Nanobody edits against methylmalonyl-CoA epimerase

The target is methylmalonyl-CoA epimerase from Bacteria candidate phyla.

Target sequence: MKLHHVGIAVQDMERALAPFRMLGLQESERGTMDNLAISMVQAGESRLEFLQPLGQGPVQRFLERRGAGIHHLAFATPDIEAALDRLKQQGAELIDKRPHRGFGGHLVAFIHPRSFAGLLVELVEVKQEGGSAIESETET

Starting nanobody, numbered sequentially along the chain like the target: EVQLVESGGGLVQTGDSLRLSCAASGSLFRLYPVAWFRQAPGKQRELVARVEVDGRASYADFAKVRFTISRDTAKQTVYLQMSSLRPEDTAVYYCAVETPMRYYWGQGTQVTVSS

Backbone model:
């Protein structure tokens, strides 16, 4: 699995993005979902996902308790249901029993922080498009 | 994983009291806050009260005098005690577990307060 993104809770999107533009990192996608303003900033093969709450909710409560900072880590999988099944078999405690549509339309699921050393972990389904090339990428 | 089942709703008169229950199954109940919300016809769902894992409670302004939220960890149940009910309290009442990214909702219980 590869790191897909780091989720970061922030109070003010534009103030949060400005320092990363100084590093030469550019916003690749922006939108809203679940009462959050969301911005993706590409960082090599991975992304920074900035989350600004637009009202009350769990991310706003995170900000109130802990301030701005890293909220979760997300890992890419080609088959999220198979990945969740493997995690269940290994004793992981799931927040999401079944995947659901997240930002950008990807299927996502969260795992309880107790299973990952206190870290909130997300799985993101990233399927390869373009036919049968998938077989050549599974040699390892 | 969590399932939430609300109960205790019904038709009551202005001035009555009513106790709502939210029974939870699964492990998330003991790990996260639980909240009650309500939604009146044609209105947005609004927070009523929240209870933390350690039992600390907080309330919306309209609720803090007349309503009490509490948690019974042994029974995996959260209660909303409502007193001095008014017609404007008529709504579907939902309980929810507040995880770090989203709420997980029950199906709701109807409370109707007649004048």
């Amino acid at each position: 699995m590869k790191l897909h993104h780091v989720g970061i809770a922030v109070q003010d999107m534009e103030r949060a993005l400005a320092p990363f533009r100084m590093l030469g990192l550019q916003e690749s996608e922006r939108g809203t979902m679940d009462n959050l303003a969301i911005s993706m900033v590409q960082a090599g093969e991975s992304r920074l996902e900035f989350l600004q709450p637009l009202g009350q909710g769990p991310v706003q409560r995170f900000l109130e308790r802990r301030g701005a900072g890293i909220h979760h880590l997300a890992f890419a999988t080609p088959d999220i249901e198979a990945a969740l099944d493997r995690l269940k078999q290994q004793g992981a405690e799931l927040i999401d029993k079944r995947p659901h549509r997240g930002f950008g339309g990807h299927l996502v699921a969260f795992i309880h922080p107790r299973s990952f050393a206190g870290l909130l972990v997300e799985l993101v389904e990233v399927k390869q498009e373009g036919g049968s090339a998938i077989e050549s990428e599974t040699e390892t | 994983e969590v399932q939430l089942v609300e109960s205790g709703g019904g038709l009551v008169q202005t001035g009555d009291s009513l106790r709502l229950s939210c029974a939870a199954s699964g492990s998330l109940f003991r790990l996260y806050p639980v909240a009650w919300f309500r939604q009146a016809p044609g209105k947005q769902r609004e927070l009523v009260a929240r209870v933390e894992v350690d039992g600390r409670a907080s309330y919306a302004d309209f609720a803090k005098v007349r309503f009490t939220i509490s948690r019974d960890t042994a029974k995996q149940t959260v209660y909303l005690q409502m007193s001095s009910l008014r017609p404007e309290d008529t709504a579907v009442y939902y309980c929810a577990v507040e995880t770090p990214m989203r709420y997980y909702w029950g199906q709701g219980t109807q409370v109707t307060v007649s004048s």

All structures and binding effects described here come from computation, and none has been measured.

1. Leu31Arg/Arg102Gly edits two loops of the starting nanobody. Leu31 in CDR1 rests against target His112, while Arg102 in CDR3 forms a salt bridge with target Asp96 and lies against target His100. Predicted affinity decreases sharply, and the variant cannot be placed reliably. Losing both a nonpolar contact and a charge pair may be responsible.

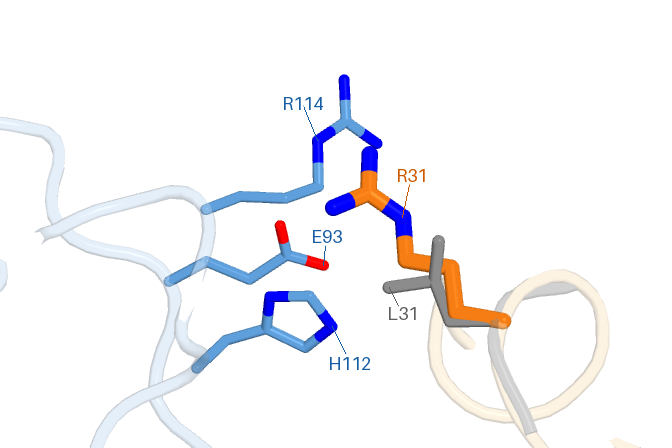
Leu31Arg near target Glu93, His112 and Arg114, with the old side chain gray, the new one orange and target residues blue. Only one of the repeated predictions is pictured each time, with dashes for its possible hydrogen bonds; a bond that most other predictions lack is treated as absent in the text.

2. Arg50Tyr/Tyr103Glu replaces a CDR2 arginine beside the like-charged target Arg61 and a CDR3 ring lying on target Gly57 and Pro58. The variant comes out far behind in the prediction, with no dependable pose. Glutamate is probably a poor substitute for a ring on this uncharged patch, although the edits are not separated.

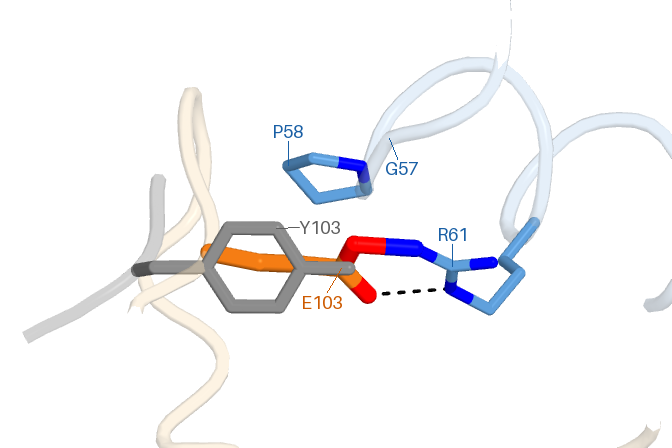
Tyr103Glu with target Gly57, Pro58 and Arg61.

3. Ser27Tyr/Leu28Trp enlarges two CDR1 residues: Ser27 grazes target Glu93, and Leu28 meets target Ile95. Predicted affinity decreases. The binding geometry is uncertain, so crowding by the two rings is only a possible explanation.

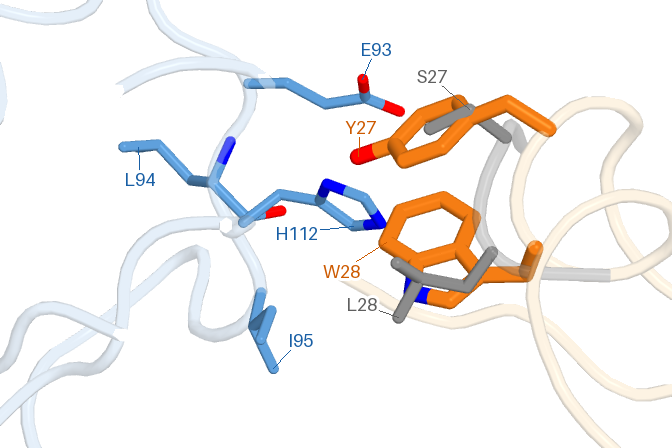
Ser27Tyr/Leu28Trp with target Glu93, Leu94, Ile95 and His112.

4. Arg102Trp/Tyr103Ser alters neighbors in CDR3, the arginine paired with target Asp96 and the tyrosine covering target Gly57 and Pro58. A large decrease in predicted affinity follows, and no convincing complex emerges. Tryptophan cannot form the salt bridge and serine offers little surface, so either could contribute.

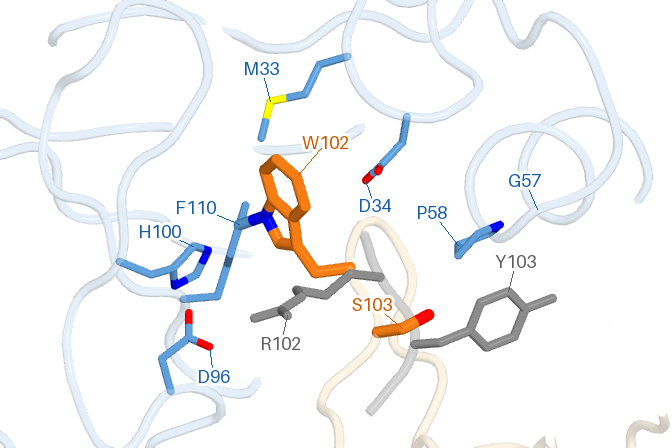
Arg102Trp/Tyr103Ser with target Gly57, Pro58, Asp96 and His100.

5. Pro100Leu/Tyr103His edits that tyrosine along with CDR3 Pro100, which touches target Leu120 and makes a backbone hydrogen bond to target His71. It comes out behind in the prediction. Leu100 keeps both interactions and reaches target Pro113, but His103 only skims target Gln56, Gly57 and Pro58, and binder Leu31 loses target His112. The smaller, more polar ring may cover the proline less well.

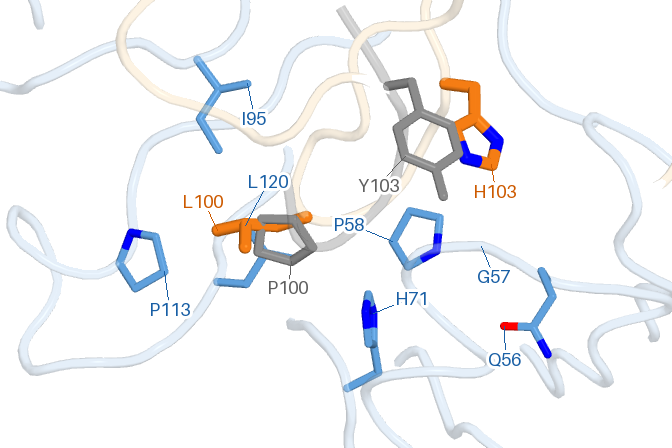
Pro100Leu/Tyr103His with target Gly57, Pro58, His71, Pro113 and Leu120.

6. Pro100Val/Arg102Asn replaces the CDR3 residues bonded to target His71 and Asp96, respectively. Predicted affinity decreases. The nanobody shifts: Val100 meets target Ile95 and Phe110 without the backbone bond, and Asn102 hydrogen-bonds to target Asp34. Binder Tyr32 and Arg45 find new hydrogen bonds, but these apparently do not repay the losses, which include CDR1's packing against target Ile95 and His112.

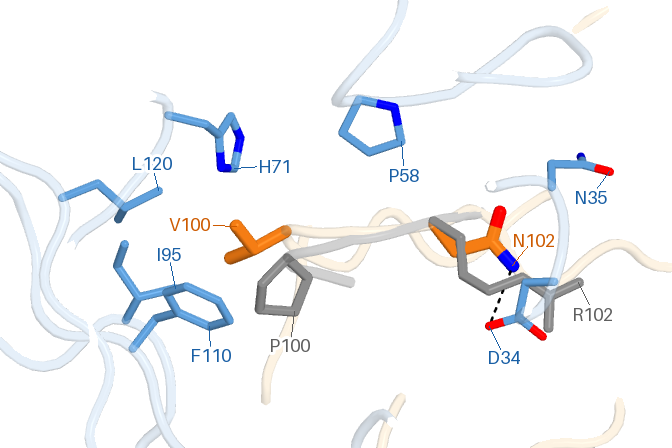
Pro100Val/Arg102Asn with target Asp34, His71, Ile95, Phe110 and Leu120.

7. Arg50Tyr/Arg102Lys exchanges the arginines next to target Arg61 and Asp96. Predicted affinity is essentially unchanged, and the starting design remains the current lead. Tyr50 touches target Arg61 without charge repulsion, while Lys102 gives up the salt bridge and lies against target Asp34. Gains and losses may cancel. That Tyr50 is tolerated here points to Tyr103Glu as the likelier problem in variant 2.

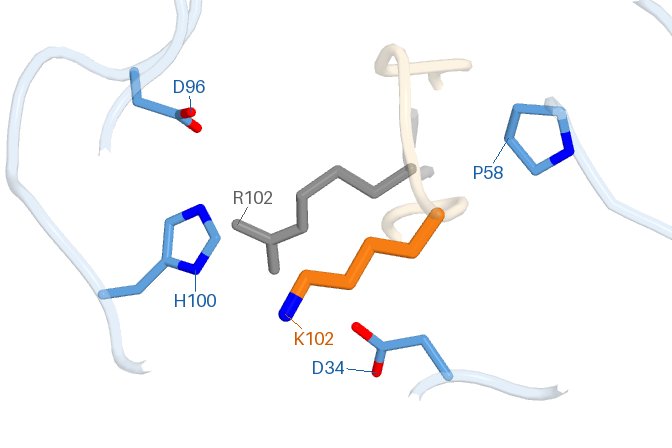
Arg102Lys with target Asp34, Pro58, Asp96 and His100.

8. Met101Tyr/Arg102Val changes the CDR3 methionine nestled among target Leu51, His71 and Phe110, together with the arginine paired with target Asp96. The prediction puts it far behind and yields no trustworthy pose. A rigid ring may not fit where flexible methionine does, though the loss of arginine clouds that reading.

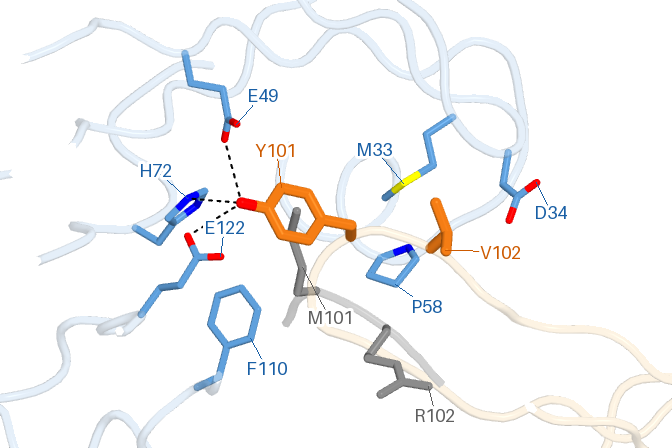
Met101Tyr/Arg102Val with target Asp34, Pro58, His72 and Phe110.

9. Leu31Tyr/Ser58Glu replaces the CDR1 leucine on target His112 and a CDR2 serine with no lasting target contact. Predicted affinity increases, and this becomes the current lead. Tyr31 spans target Glu93, His112 and Arg114, hydrogen-bonding to the last. Glu58 forms a salt bridge with target Arg61, and binder Arg30 forms one with target Glu93. Broader packing and better charge pairing are both plausible causes.

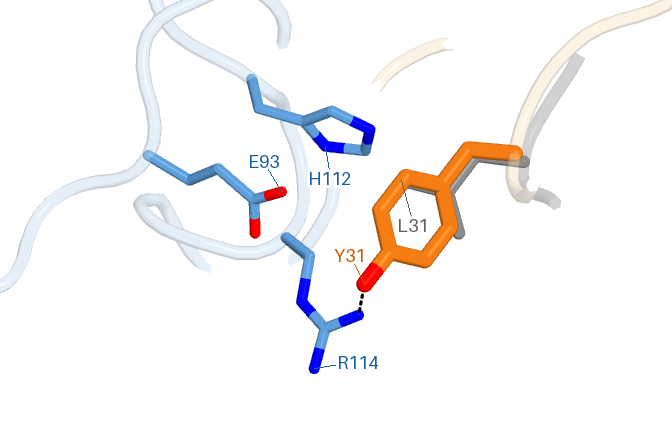
Leu31Tyr with target Glu93, His112 and Arg114.

10. Glu98Lys reverses the charge of a CDR3 residue that touches target Pro58 and pairs with target Arg61. Predicted affinity decreases steeply, leaving the pose unresolved. This edit stands alone, and it probably turns attraction to the arginine into repulsion.

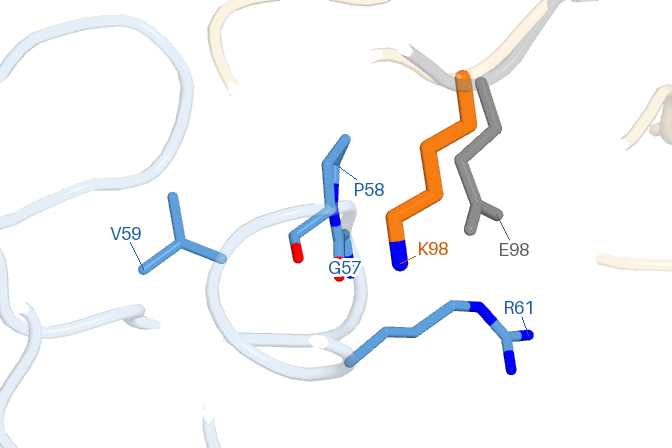
Glu98Lys with target Gly57, Pro58, Val59 and Arg61.

11. Tyr31Lys/Tyr32Ile removes two CDR1 rings. Both touch target His112, with Tyr31 hydrogen-bonding to target Arg114 and Tyr32 to the histidine itself. The variant comes out behind the current lead in the prediction. Lys31 retains only target Glu93, and Ile32 has no steady partner. Uncovering the histidine is a likely cost.

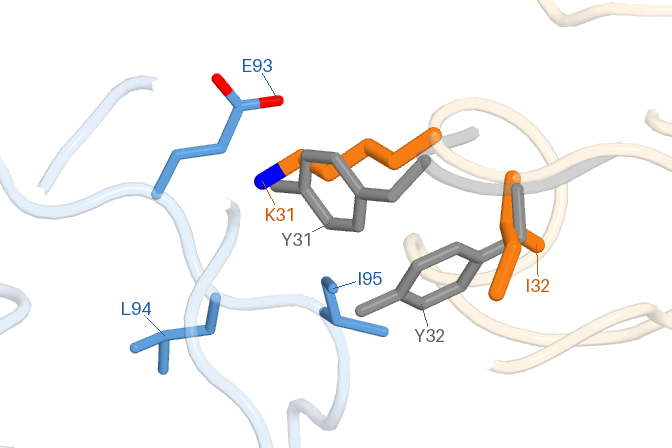
Tyr31Lys/Tyr32Ile with target Glu93, Leu94 and Ile95.

12. Tyr32Ser/Arg102Asn edits the CDR1 tyrosine on target His112 and the CDR3 arginine, which in the current lead only brushes target Asp34, Pro58, Asp96 and His100. Predicted affinity decreases. Ser32 makes no lasting contact, Asn102 settles against target Asp34, and binder Met101 loses target His71. As in variant 11, the missing ring at position 32 is a reasonable suspect, though not an isolated one.

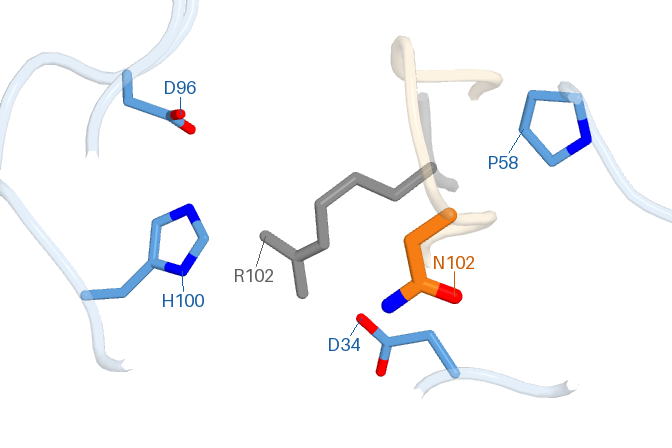
Arg102Asn with target Asp34, Pro58, Asp96 and His100.

13. Pro100Glu puts an acid in place of the CDR3 proline that touches target Leu120 and bonds through its backbone to target His71. It comes out ahead in the prediction and becomes the current lead. Glu100 preserves both interactions. Elsewhere, binder Glu52 gains a salt bridge with target Arg61, and binder Arg50 no longer lies near the like-charged target Arg65. The local contacts do not explain the gain, which may be indirect.

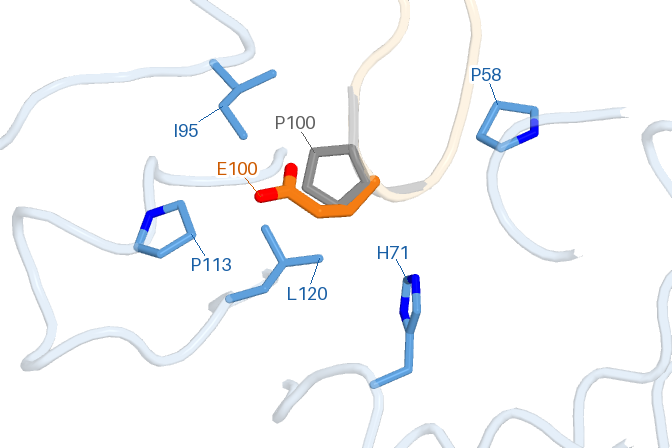
Pro100Glu with target Pro58, His71, Ile95, Pro113 and Leu120.

14. Tyr32Glu/Glu100Val replaces the CDR1 ring on target His112 and the new CDR3 glutamate beside target His71 and Leu120. Predicted affinity decreases greatly, and no reliable arrangement is found. The result echoes earlier setbacks with valine at 100 or without tyrosine at 32, but cannot apportion the loss.

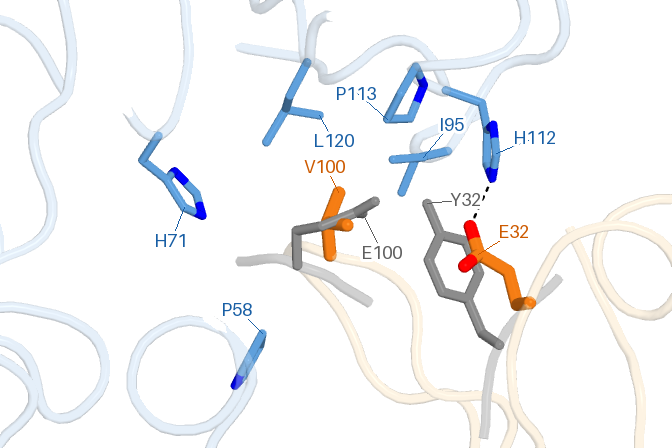
Tyr32Glu/Glu100Val with target His71, Ile95, His112 and Leu120.

15. Ala57Thr changes a CDR2 residue with no regular target partner. The variant comes out about level in the prediction and is not kept. Thr57 also makes no steady contact, which probably explains the indifference.

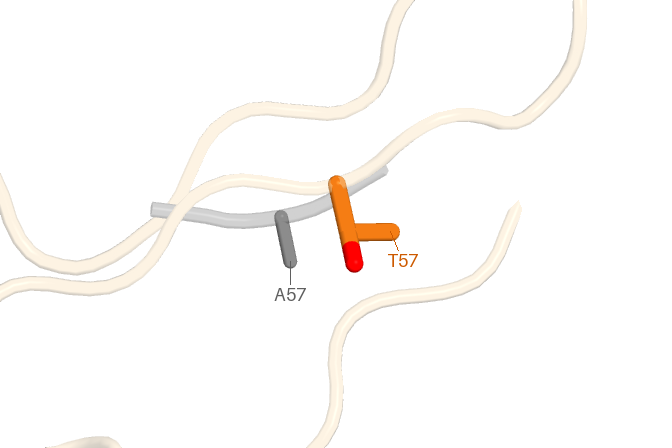
Ala57Thr, with no target residue close enough to be drawn.

16. Pro33Leu/Tyr104Phe edits a CDR1 proline without stable contacts and a CDR3 tyrosine that lies against target Ile95 and hydrogen-bonds to target Asp96. Predicted affinity holds about steady, so the current lead stays. Leu33 just reaches target Arg61 and Arg65. Phe104 keeps the isoleucine contact but lacks the bonding hydroxyl, and binder Arg102 pairs with target Asp96 instead, perhaps compensating.

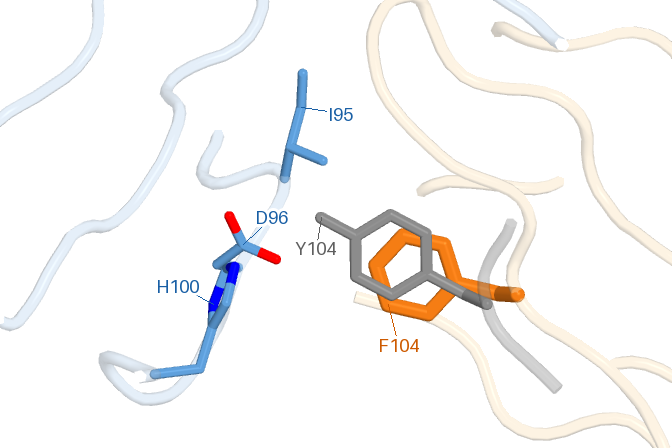
Tyr104Phe with target Ile95, Asp96 and His100.

17. Tyr31Leu/Ala57Thr combines the CDR2 edit, away from the target, with a return to leucine in CDR1, where Tyr31 touches target His112 and hydrogen-bonds to target Glu93 and Arg114. Predicted affinity increases, and both edits are kept. Leu31 contacts all three residues without those bonds. Since Ala57Thr alone was neutral, leucine or the combination is the likely source, though the contacts do not show why. This also suggests that Ser58Glu was the useful edit in variant 9.

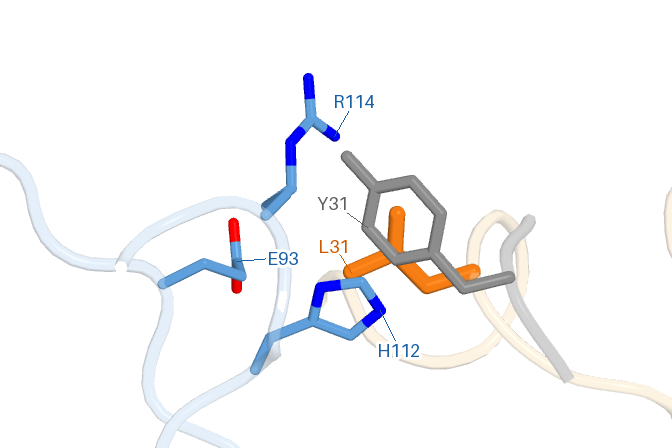
Tyr31Leu with target Glu93, His112 and Arg114.

Variant 17 is the best design overall. It differs from the start by Ala57Thr/Ser58Glu/Pro100Glu and comes out far ahead of it in the prediction, with a confidently modelled interface.

Final nanobody: EVQLVESGGGLVQTGDSLRLSCAASGSLFRLYPVAWFRQAPGKQRELVARVEVDGRTEYADFAKVRFTISRDTAKQTVYLQMSSLRPEDTAVYYCAVETEMRYYWGQGTQVTVSS

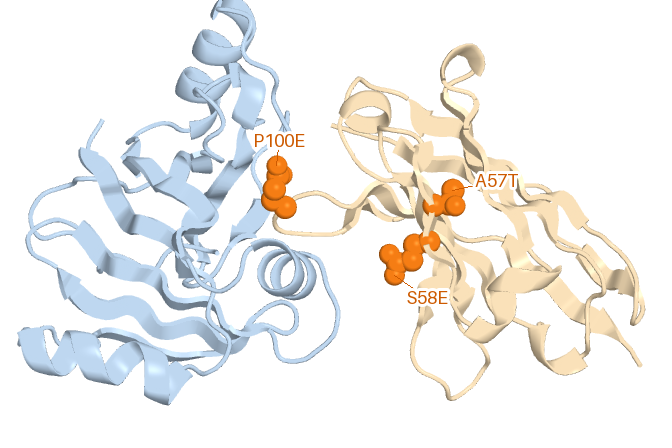
The whole final complex, with the target pale blue, the binder pale orange and the side chains that differ from the start shown as orange spheres.

The predictions favor acidic side chains around target Arg61, supplied by binder Glu52, Glu58 and Glu98. In CDR3, they favor glutamate over proline at 100, with the backbone bond to target His71 intact, and retain flexible Met101 against target His71 and Phe110. Aromatic rings appear to suit binder position 103, over target Gly57 and Pro58, and position 104, against target Ile95, where phenylalanine seems acceptable too. In CDR1, Leu28, Leu31 and Tyr32 provide largely nonpolar cover for target Ile95 and His112. Binder Arg102 lies against target His100, but its salt bridge to target Asp96 appears dispensable.

The clearest thing to avoid is lysine at binder position 98. The predictions also disfavor variants that lose the tyrosine at 32 or 103, place a basic residue at 31, add bulk at 27 and 28, or put valine at 100 or tyrosine at 101, although each of these warnings rests on paired edits.